# A helical minibinder against cysteine dioxygenase type I

## The starting complex

The starting design was a 70-residue minibinder that met its target, cysteine dioxygenase type I from Pseudonocardiaceae, mainly through two helices. All structures and effects described here came from computation, and none was measured experimentally.

Target sequence: MLPVRHLRRLVDDIAKSPEIWLSAVRFDLDHRYCLRLRRDDQHEVWLICWDIGQDTLLHDHGGSVGAFAIARGALMEDFGTINSATLRTRRHPTGTAVGFGADYLHNLVNVGMDPTISIHAYSPPLRVMNFYCWLPTGTHHLRAIECDTPEPDTTLLEAQAATLHQP

Starting binder sequence: MKKSIAYRKLNAFGLKIGKEYGMDEDQLLLAKFRSFKEIKRNGIDVTKMTDKELEELANELESIFEEVAQ

Predicted structure:
């Protein structure tokens, strides 16, 4: 497992080097487009392209630490840890780079006027993502999904989360 | 319709609403983020909506814009 500050520096450097990713940029109109740029035994790096309204559910990274950087556009984030009493919100404009530990929970969404491009790294490479929803009583675990991409199908979990919110 | 197409249409209606309230870019972004969360919390599937239904949804969410503008 690589240090978080190394991963943060790595994604920041890649995000600021468009020759690495620009020709690989694609946008899918239904879901995020994810392309693995790099992988070894210790880490992986992903290009993620967000059209407007594309998001993730609240999740962790199954014990991996990570980082992300905004190469173009912006993302809104709700974040905390599994034991947080409340989630906090922050905006990440172009040039932002963020590192996070194994207990980090977050969701990200592009609600801006333009498509967004971000660079993400995980150490070790992703194997599982846990998904949650936030209720007045705290975080509620929905499901662990075994995955080797940051874009597993969460359609059923989104419906489940909506049902759990009280009328 | 495709998810990003639906949200582009909602953004167009939201921009019109924000203009009526004299909102700046930061206010618009916050209102859109709160609107996005409200749509998800209520299980609304924008990909199943017509243009007219998306306009009606934007009008229902106008109160979020009004609240942020204050």
């Amino acid at each position: 497992m690589l240090p978080v500050r190394h991963l943060r520096r790595l994604v920041d450097d890649i995000a600021k080097s468009p020759e690495i990713w620009l020709s690989a940029v694609r946008f899918d109109l239904d879901h995020r487009y994810c392309l693995r740029l790099r992988r070894d035994d210790q880490h992986e790096v992903w290009l993620i392209c967000w059209d407007i309204g594309q998001d993730t559910l609240l999740h962790d990274h199954g014990g991996s630490v990570g980082a992300f950087a905004i190469a173009r556009g912006a993302l809104m984030e709700d974040f905390g840890t599994i034991n947080s009493a409340t989630l906090r919100t922050r905006r990440h404009p172009t040039g932002t780079a963020v590192g996070f530990g194994a207990d980090y929970l977050h969701n990200l969404v592009n609600v801006g006027m333009d498509p967004t491009i971000s660079i993400h790294a995980y150490s070790p490479p992703l194997r599982v993502m846990n998904f949650y929803c936030w209720l007045p009583t705290g975080t509620h675990h929905l499901r662990a999904i075994e995955c080797d991409t940051p874009e597993p199908d969460t359609t059923l979990l989104e419906a489940q989360a909506a049902t759990l919110h009280q009328p | 319709m495709k998810k990003s197409i639906a949200y582009r249409k909602l953004n167009a209606f939201g921009l019109k609403i924000g203009k009526e309230y004299g909102m700046d870019e930061d206010q618009l972004l916050l209102a859109k983020f709160r609107s996005f969360k409200e749509i998800k919390r209520n299980g609304i599937d924008v990909t199943k909506m017509t243009d007219k239904e998306l306009e009606e949804l934007a009008n229902e969410l106008e109160s979020i814009f009004e609240e942020v503008a204050q």

Helix 1 lay along the target's loops, with binder S4 against target L29 and D51, and binder Y7 and R8 against target I52. Helix 2 reached the target's strands, where binder F33 and F36 shared target V109 and V111. Binder K2, K3, R8, K37 and K40 formed salt bridges with acidic target residues.

Mutated positions always refer to the binder. Each variant was compared with the parent sequence, meaning the best design up to that point.

## Helix 1

The first mutation was Y to F at position 7, where the tyrosine rested on target I52 and G53. The predicted interaction was essentially unaffected, and the parent sequence was retained. Phenylalanine kept both contacts, suggesting that the hydroxyl added little.

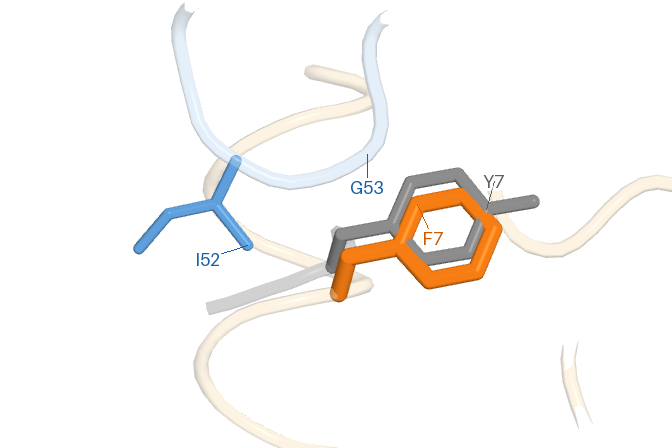
Y to F at position 7 beside target I52 and G53, with the old side chain gray, the new one orange and target residues blue. Dashes in these pictures mark polar contacts in a single prediction; the text counts only contacts that most of the models share.

K to A at position 3 removed a lysine that paired with target D55. The modelled association was on par with that of the parent sequence, which stayed in place. Alanine made no lasting contact, so this salt bridge appeared dispensable.

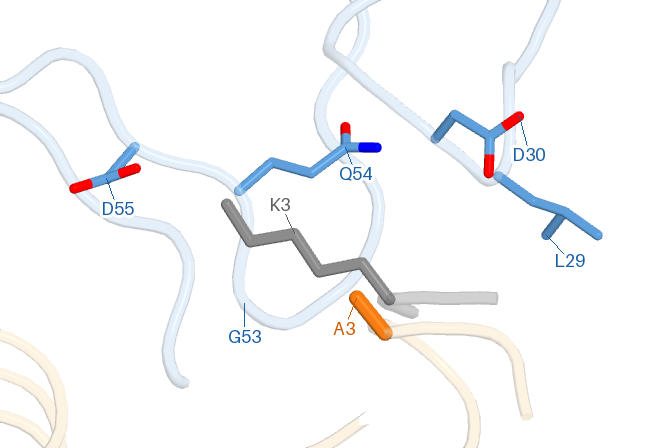
K to A at position 3, with target L29, D30 and D55.

A to E at position 12 replaced a residue with no stable target contact. Predicted affinity was higher, and the mutation was carried forward. Glutamate made no stable contact either. Binder N11 gained a hydrogen bond to the backbone of target V111, but that bond had also appeared with F7, so the contacts left the gain unexplained.

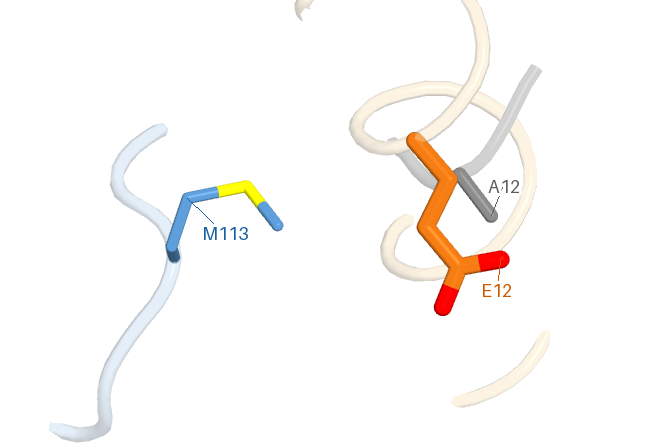
A to E at position 12, with target M113.

## Contacts around target I52 and V111

F to V at position 36 removed a ring that lay across target G53, D55, V109 and V111. Computed affinity fell sharply. Valine only grazed the last three, probably because its short, branched side chain could not fill the space between them.

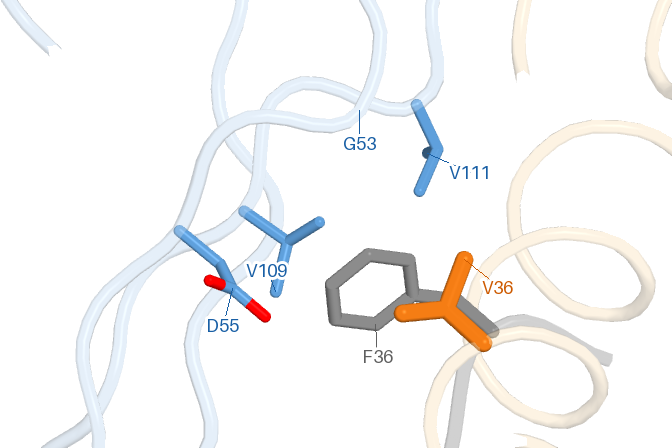
F to V at position 36, with target G53, D55, V109 and V111.

S to L at position 4 replaced a serine that sat against target L29 and D51 and hydrogen-bonded to the backbone of target L29 and I52. The variant was predicted to bind far more weakly. Leucine touched target D51 and I52 but made none of those bonds, suggesting a site too cramped for it.

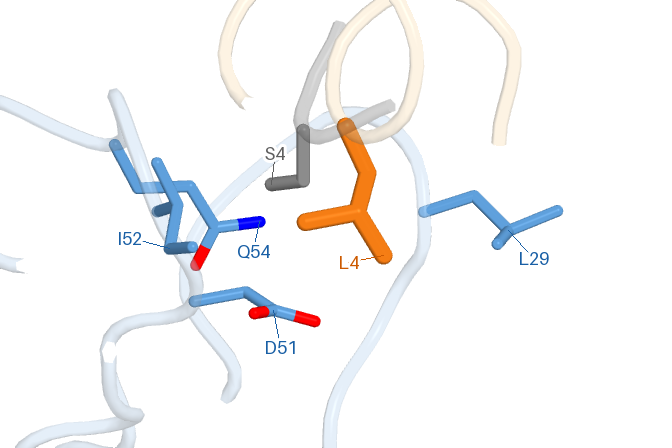
S to L at position 4, with target L29, D51, I52 and Q54.

The next variant combined S to Y at position 4, R to M at position 8, E to L at position 12 and L to K at position 29. Besides the serine's contacts, these changes involved the salt bridge from binder R8 to target D51 and the packing of binder L29 on target R91 and V111. Predicted binding was much worse, and no reliable bound arrangement emerged. Crowding at position 4 was plausible, but no single mutation could be blamed.

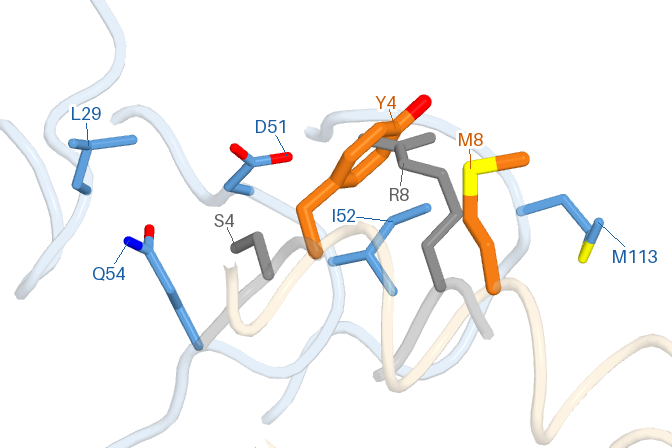
S to Y at position 4 and R to M at position 8, with target L29, D51, I52 and M113.

K to L at position 32 replaced a lysine that lay against target V111 and hydrogen-bonded to its backbone. The modelled interaction benefited, and this variant became the parent sequence. Leucine kept the packing without the bond, while binder R8 and E12 gained contacts with target M113. A nonpolar side chain probably suited the valine better than a charge that was costly to shield from water.

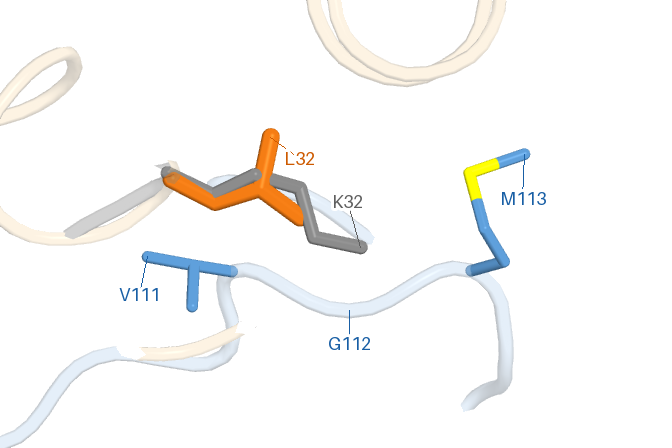
K to L at position 32, with target V111, G112 and M113.

## Helix 2 and the target's strands

Four mutations were then made together: R to W at position 8, E to Y at position 12, F to A at position 33 and K to R at position 40. Binder R8 and E12 had touched target M113, and binder K40 had paired with target D55 and E158. Binder F33 had covered target M76, E77, D78, T89, V109 and V111. The predicted association was strongly disfavored. Of that patch, alanine reached only M76 and V111, and binder R40 lacked the bridge to target E158. Either loss, or the new aromatic residues, could have contributed.

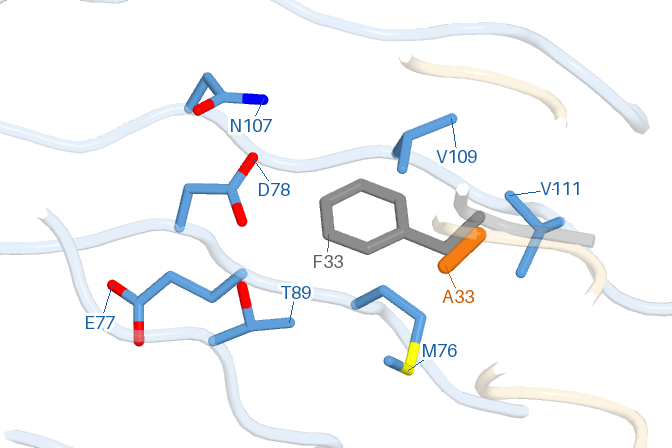
F to A at position 33, with target M76, D78, T89, V109 and V111.

F to H at position 33 placed a smaller, polar ring at the same broad patch. Predicted affinity was far lower. The binder shifted, bringing histidine against target G53, D55, V109 and V111, with a hydrogen bond to D55. Histidine was probably too polar to hold the phenylalanine's place.

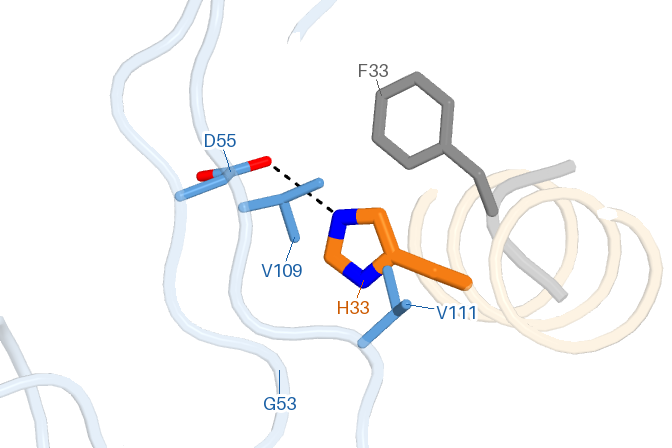
F to H at position 33, with target G53, D55, V109 and V111 and the old binder laid onto the new pose.

D to W at position 26 removed an aspartate that paired with target R91. Computed affinity dropped steeply. Tryptophan lay against target A74, M76, R91 and V111, but binder S4 lost contacts with target L29. The added surface apparently did not make up for the lost charge pair and the disturbance to helix 1.

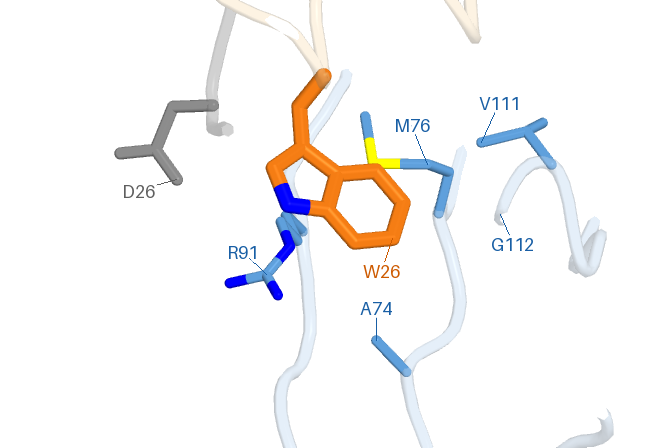
D to W at position 26, with target A74, M76, R91 and V111.

F to V at position 33 substituted a small nonpolar residue for the ring spanning the strands. The variant was expected to bind far more weakly. Valine reached only target M76 and V111, and binder L32 lost its contact with target V111. Nonpolar character without the ring's reach thus seemed insufficient.

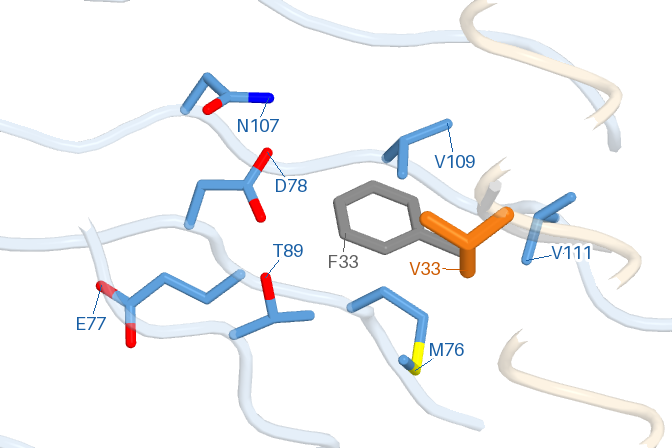
F to V at position 33, with target M76, D78, T89, V109 and V111.

## The target's loops and neighboring surface

Another variant combined K to L at position 3, L to I at position 15, L to M at position 29 and L to K at position 30. In the binder, K3 had paired with target D55, L15 had touched target M113, L29 had rested on target R91, and L30 had brushed target M76 and T89. Predicted binding was better, and all four mutations were carried forward.

Binder L3 lay against target D30 and hydrogen-bonded to it through the backbone, while binder I5 gained contact with target L29. Binder M29 extended to target G112, whereas I15 and K30 added no new partners. A closer fit at the start of helix 1 may have helped, although no mutation was isolated.

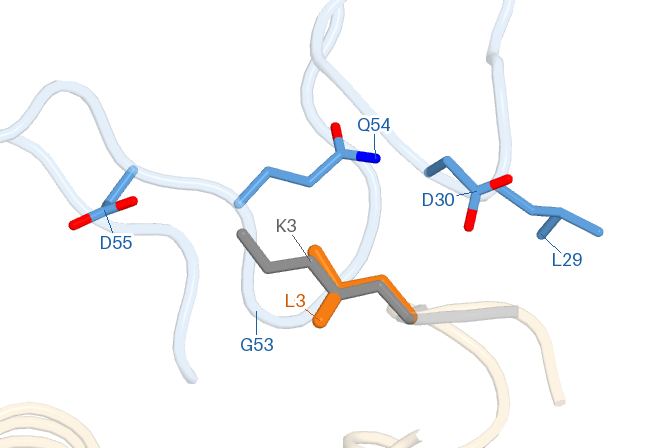
K to L at position 3, with target L29, D30 and D55.

S to A at position 4 was then joined with E to R at position 12, L to Y at position 32 and R to L at position 41. The serine had hydrogen-bonded to target L29, I52 and Q54, and the other three had touched target M113, V111 and H165, respectively. The modelled interaction suffered greatly. Alanine made no hydrogen bonds, arginine only skimmed target M113, and binder K2 and L3 lost their bonds to target D30. Positions 32 and 41 kept their partners, and the cause was not resolved.

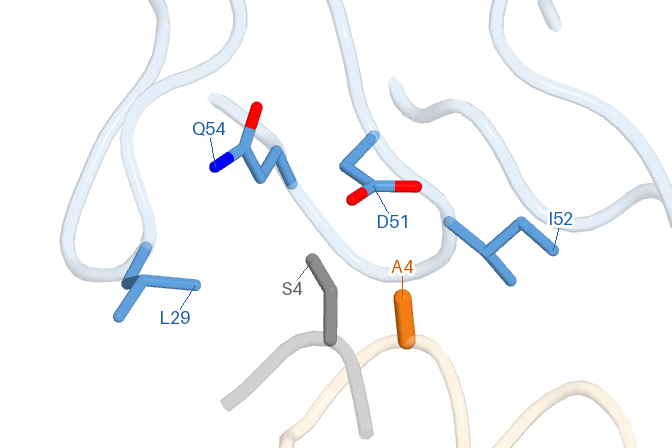
S to A at position 4, with target L29, D51, I52 and Q54.

The following variant carried K to R at position 2, S to M at position 4, Y to H at position 7 and M to N at position 29. The original residues had contacted target D30, the loops around target D51, target I52, and target R91 and G112, respectively. The predicted association was disfavored. Histidine kept the tyrosine's contacts, but arginine lacked the salt bridge to target D30, methionine touched only target D51, and asparagine missed target G112. Bulk at position 4 was again one possible cause.

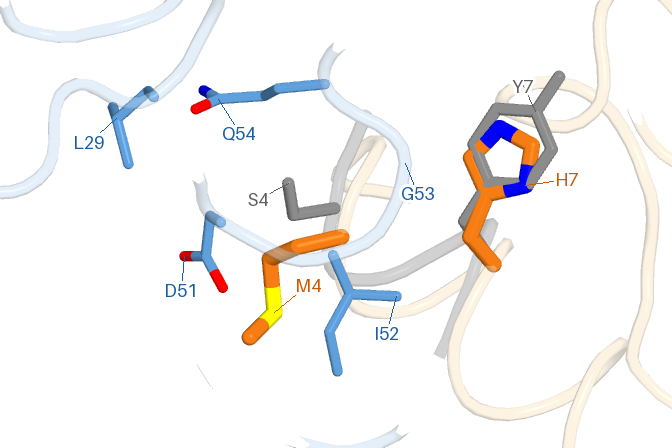
S to M at position 4 and Y to H at position 7, with target L29, D51, I52 and G53.

S to A at position 4 was next made alone, removing the hydroxyl beside target D51 and Q54. Predicted affinity was similar, and the parent sequence was retained. Alanine kept the backbone hydrogen bond to target L29 and the packing on target L29 and D51. Small size therefore seemed more important than the hydroxyl, and this mutation by itself did not explain the earlier loss in combination.

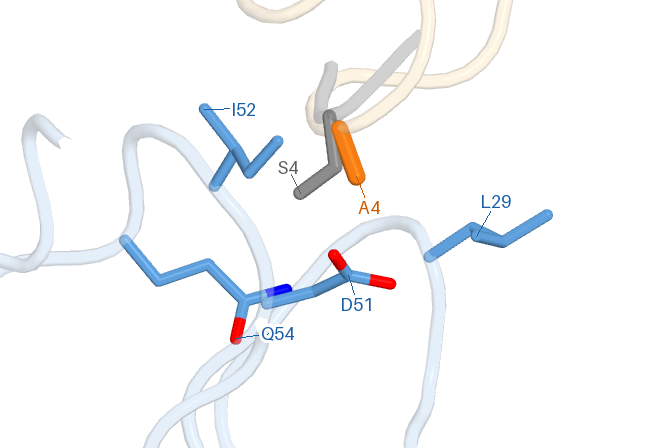
S to A at position 4 as a single mutation, with target L29, D51, I52 and Q54.

F to A at position 33 was also made alone, removing the ring from the target's strands. Computed affinity moved downward. Alanine again reached only target M76 and V111, and a new hydrogen bond from binder K37 to target T89 apparently did not compensate. The loss was milder than with valine, but the parent sequences differed.

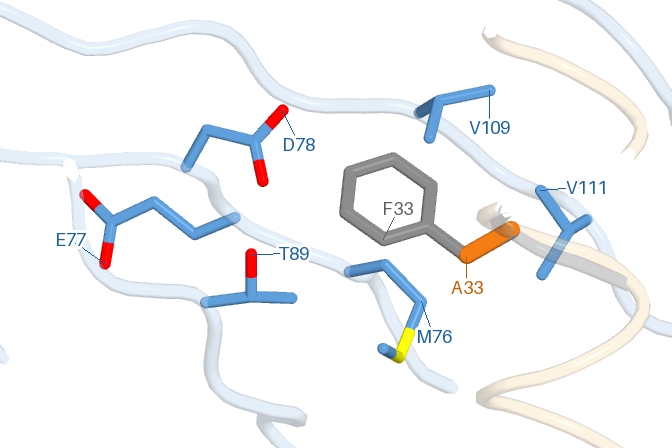
F to A at position 33, with target M76, D78, T89, V109 and V111.

S to N at position 4 put a larger polar residue where serine had bonded to the target's loops. The variant was predicted to bind more weakly. Asparagine hydrogen-bonded to target D51, but binder positions 3 to 5 lost their hold on target L29 and D30. As with leucine, the extra bulk probably kept the helix from seating closely.

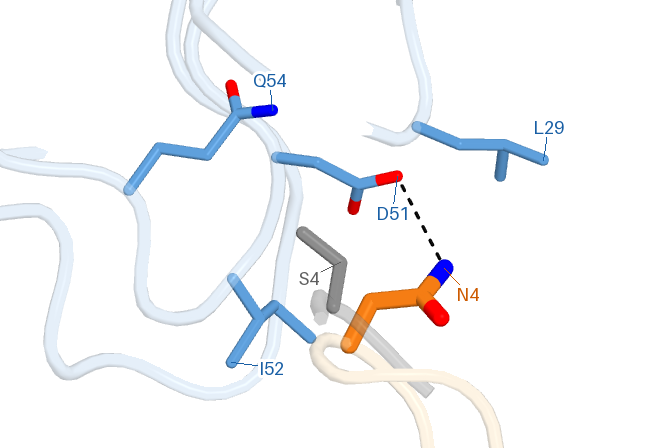
S to N at position 4, with target L29, D51, I52 and Q54.

A further variant combined L to D at position 3, K to V at position 30, L to A at position 32 and R to K at position 41. The old residues had touched target D30, M76 (lightly), V111 and H165, respectively. Predicted binding was much worse, with no trustworthy model of the complex. Repulsion from target D30 and reduced packing on target V111 were possible causes, but neither was tested separately.

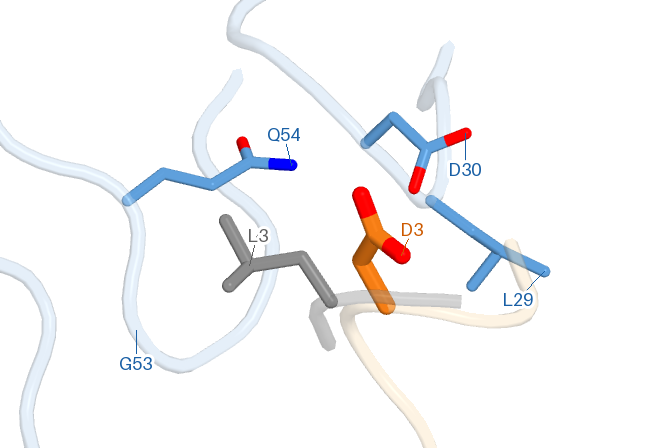
L to D at position 3, with target L29, D30, G53 and Q54 and the variant laid onto the earlier design's pose.

## The resulting complex

The best design carried L3, E12, I15, M29, K30 and L32. Its interface was modelled with confidence, and it was predicted to bind far better than the starting design.

Final binder sequence: MKLSIAYRKLNEFGIKIGKEYGMDEDQLMKALFRSFKEIKRNGIDVTKMTDKELEELANELESIFEEVAQ

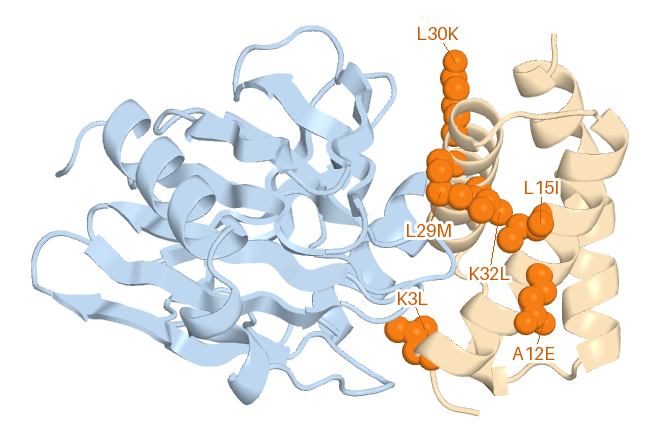
The whole final complex, with the target pale blue, the binder pale orange and side chains that differ from the start shown as orange spheres.

## What the target wants from a binder

The predictions favored large nonpolar rings at binder positions 33 and 36, covering the patch around target M76, V109 and V111, with leucine beside them at position 32. Position 4 needed a small residue, serine or alanine, probably to let helix 1 sit close to target L29 and D51. Position 7 accepted tyrosine or phenylalanine against target I52.

Around this core, the predictions favored glutamate over alanine at position 12 and aspartate over tryptophan at position 26, opposite target R91. L3, I15, M29 and K30 were supported only as a group. Binder K2, K37 and K40 kept their salt bridges in the best design but were never changed alone, whereas the bridge from position 3 appeared expendable.

The changes to avoid were shrinking either phenylalanine, making position 33 polar, enlarging position 4, and trading the charge pair at position 26 for bulk.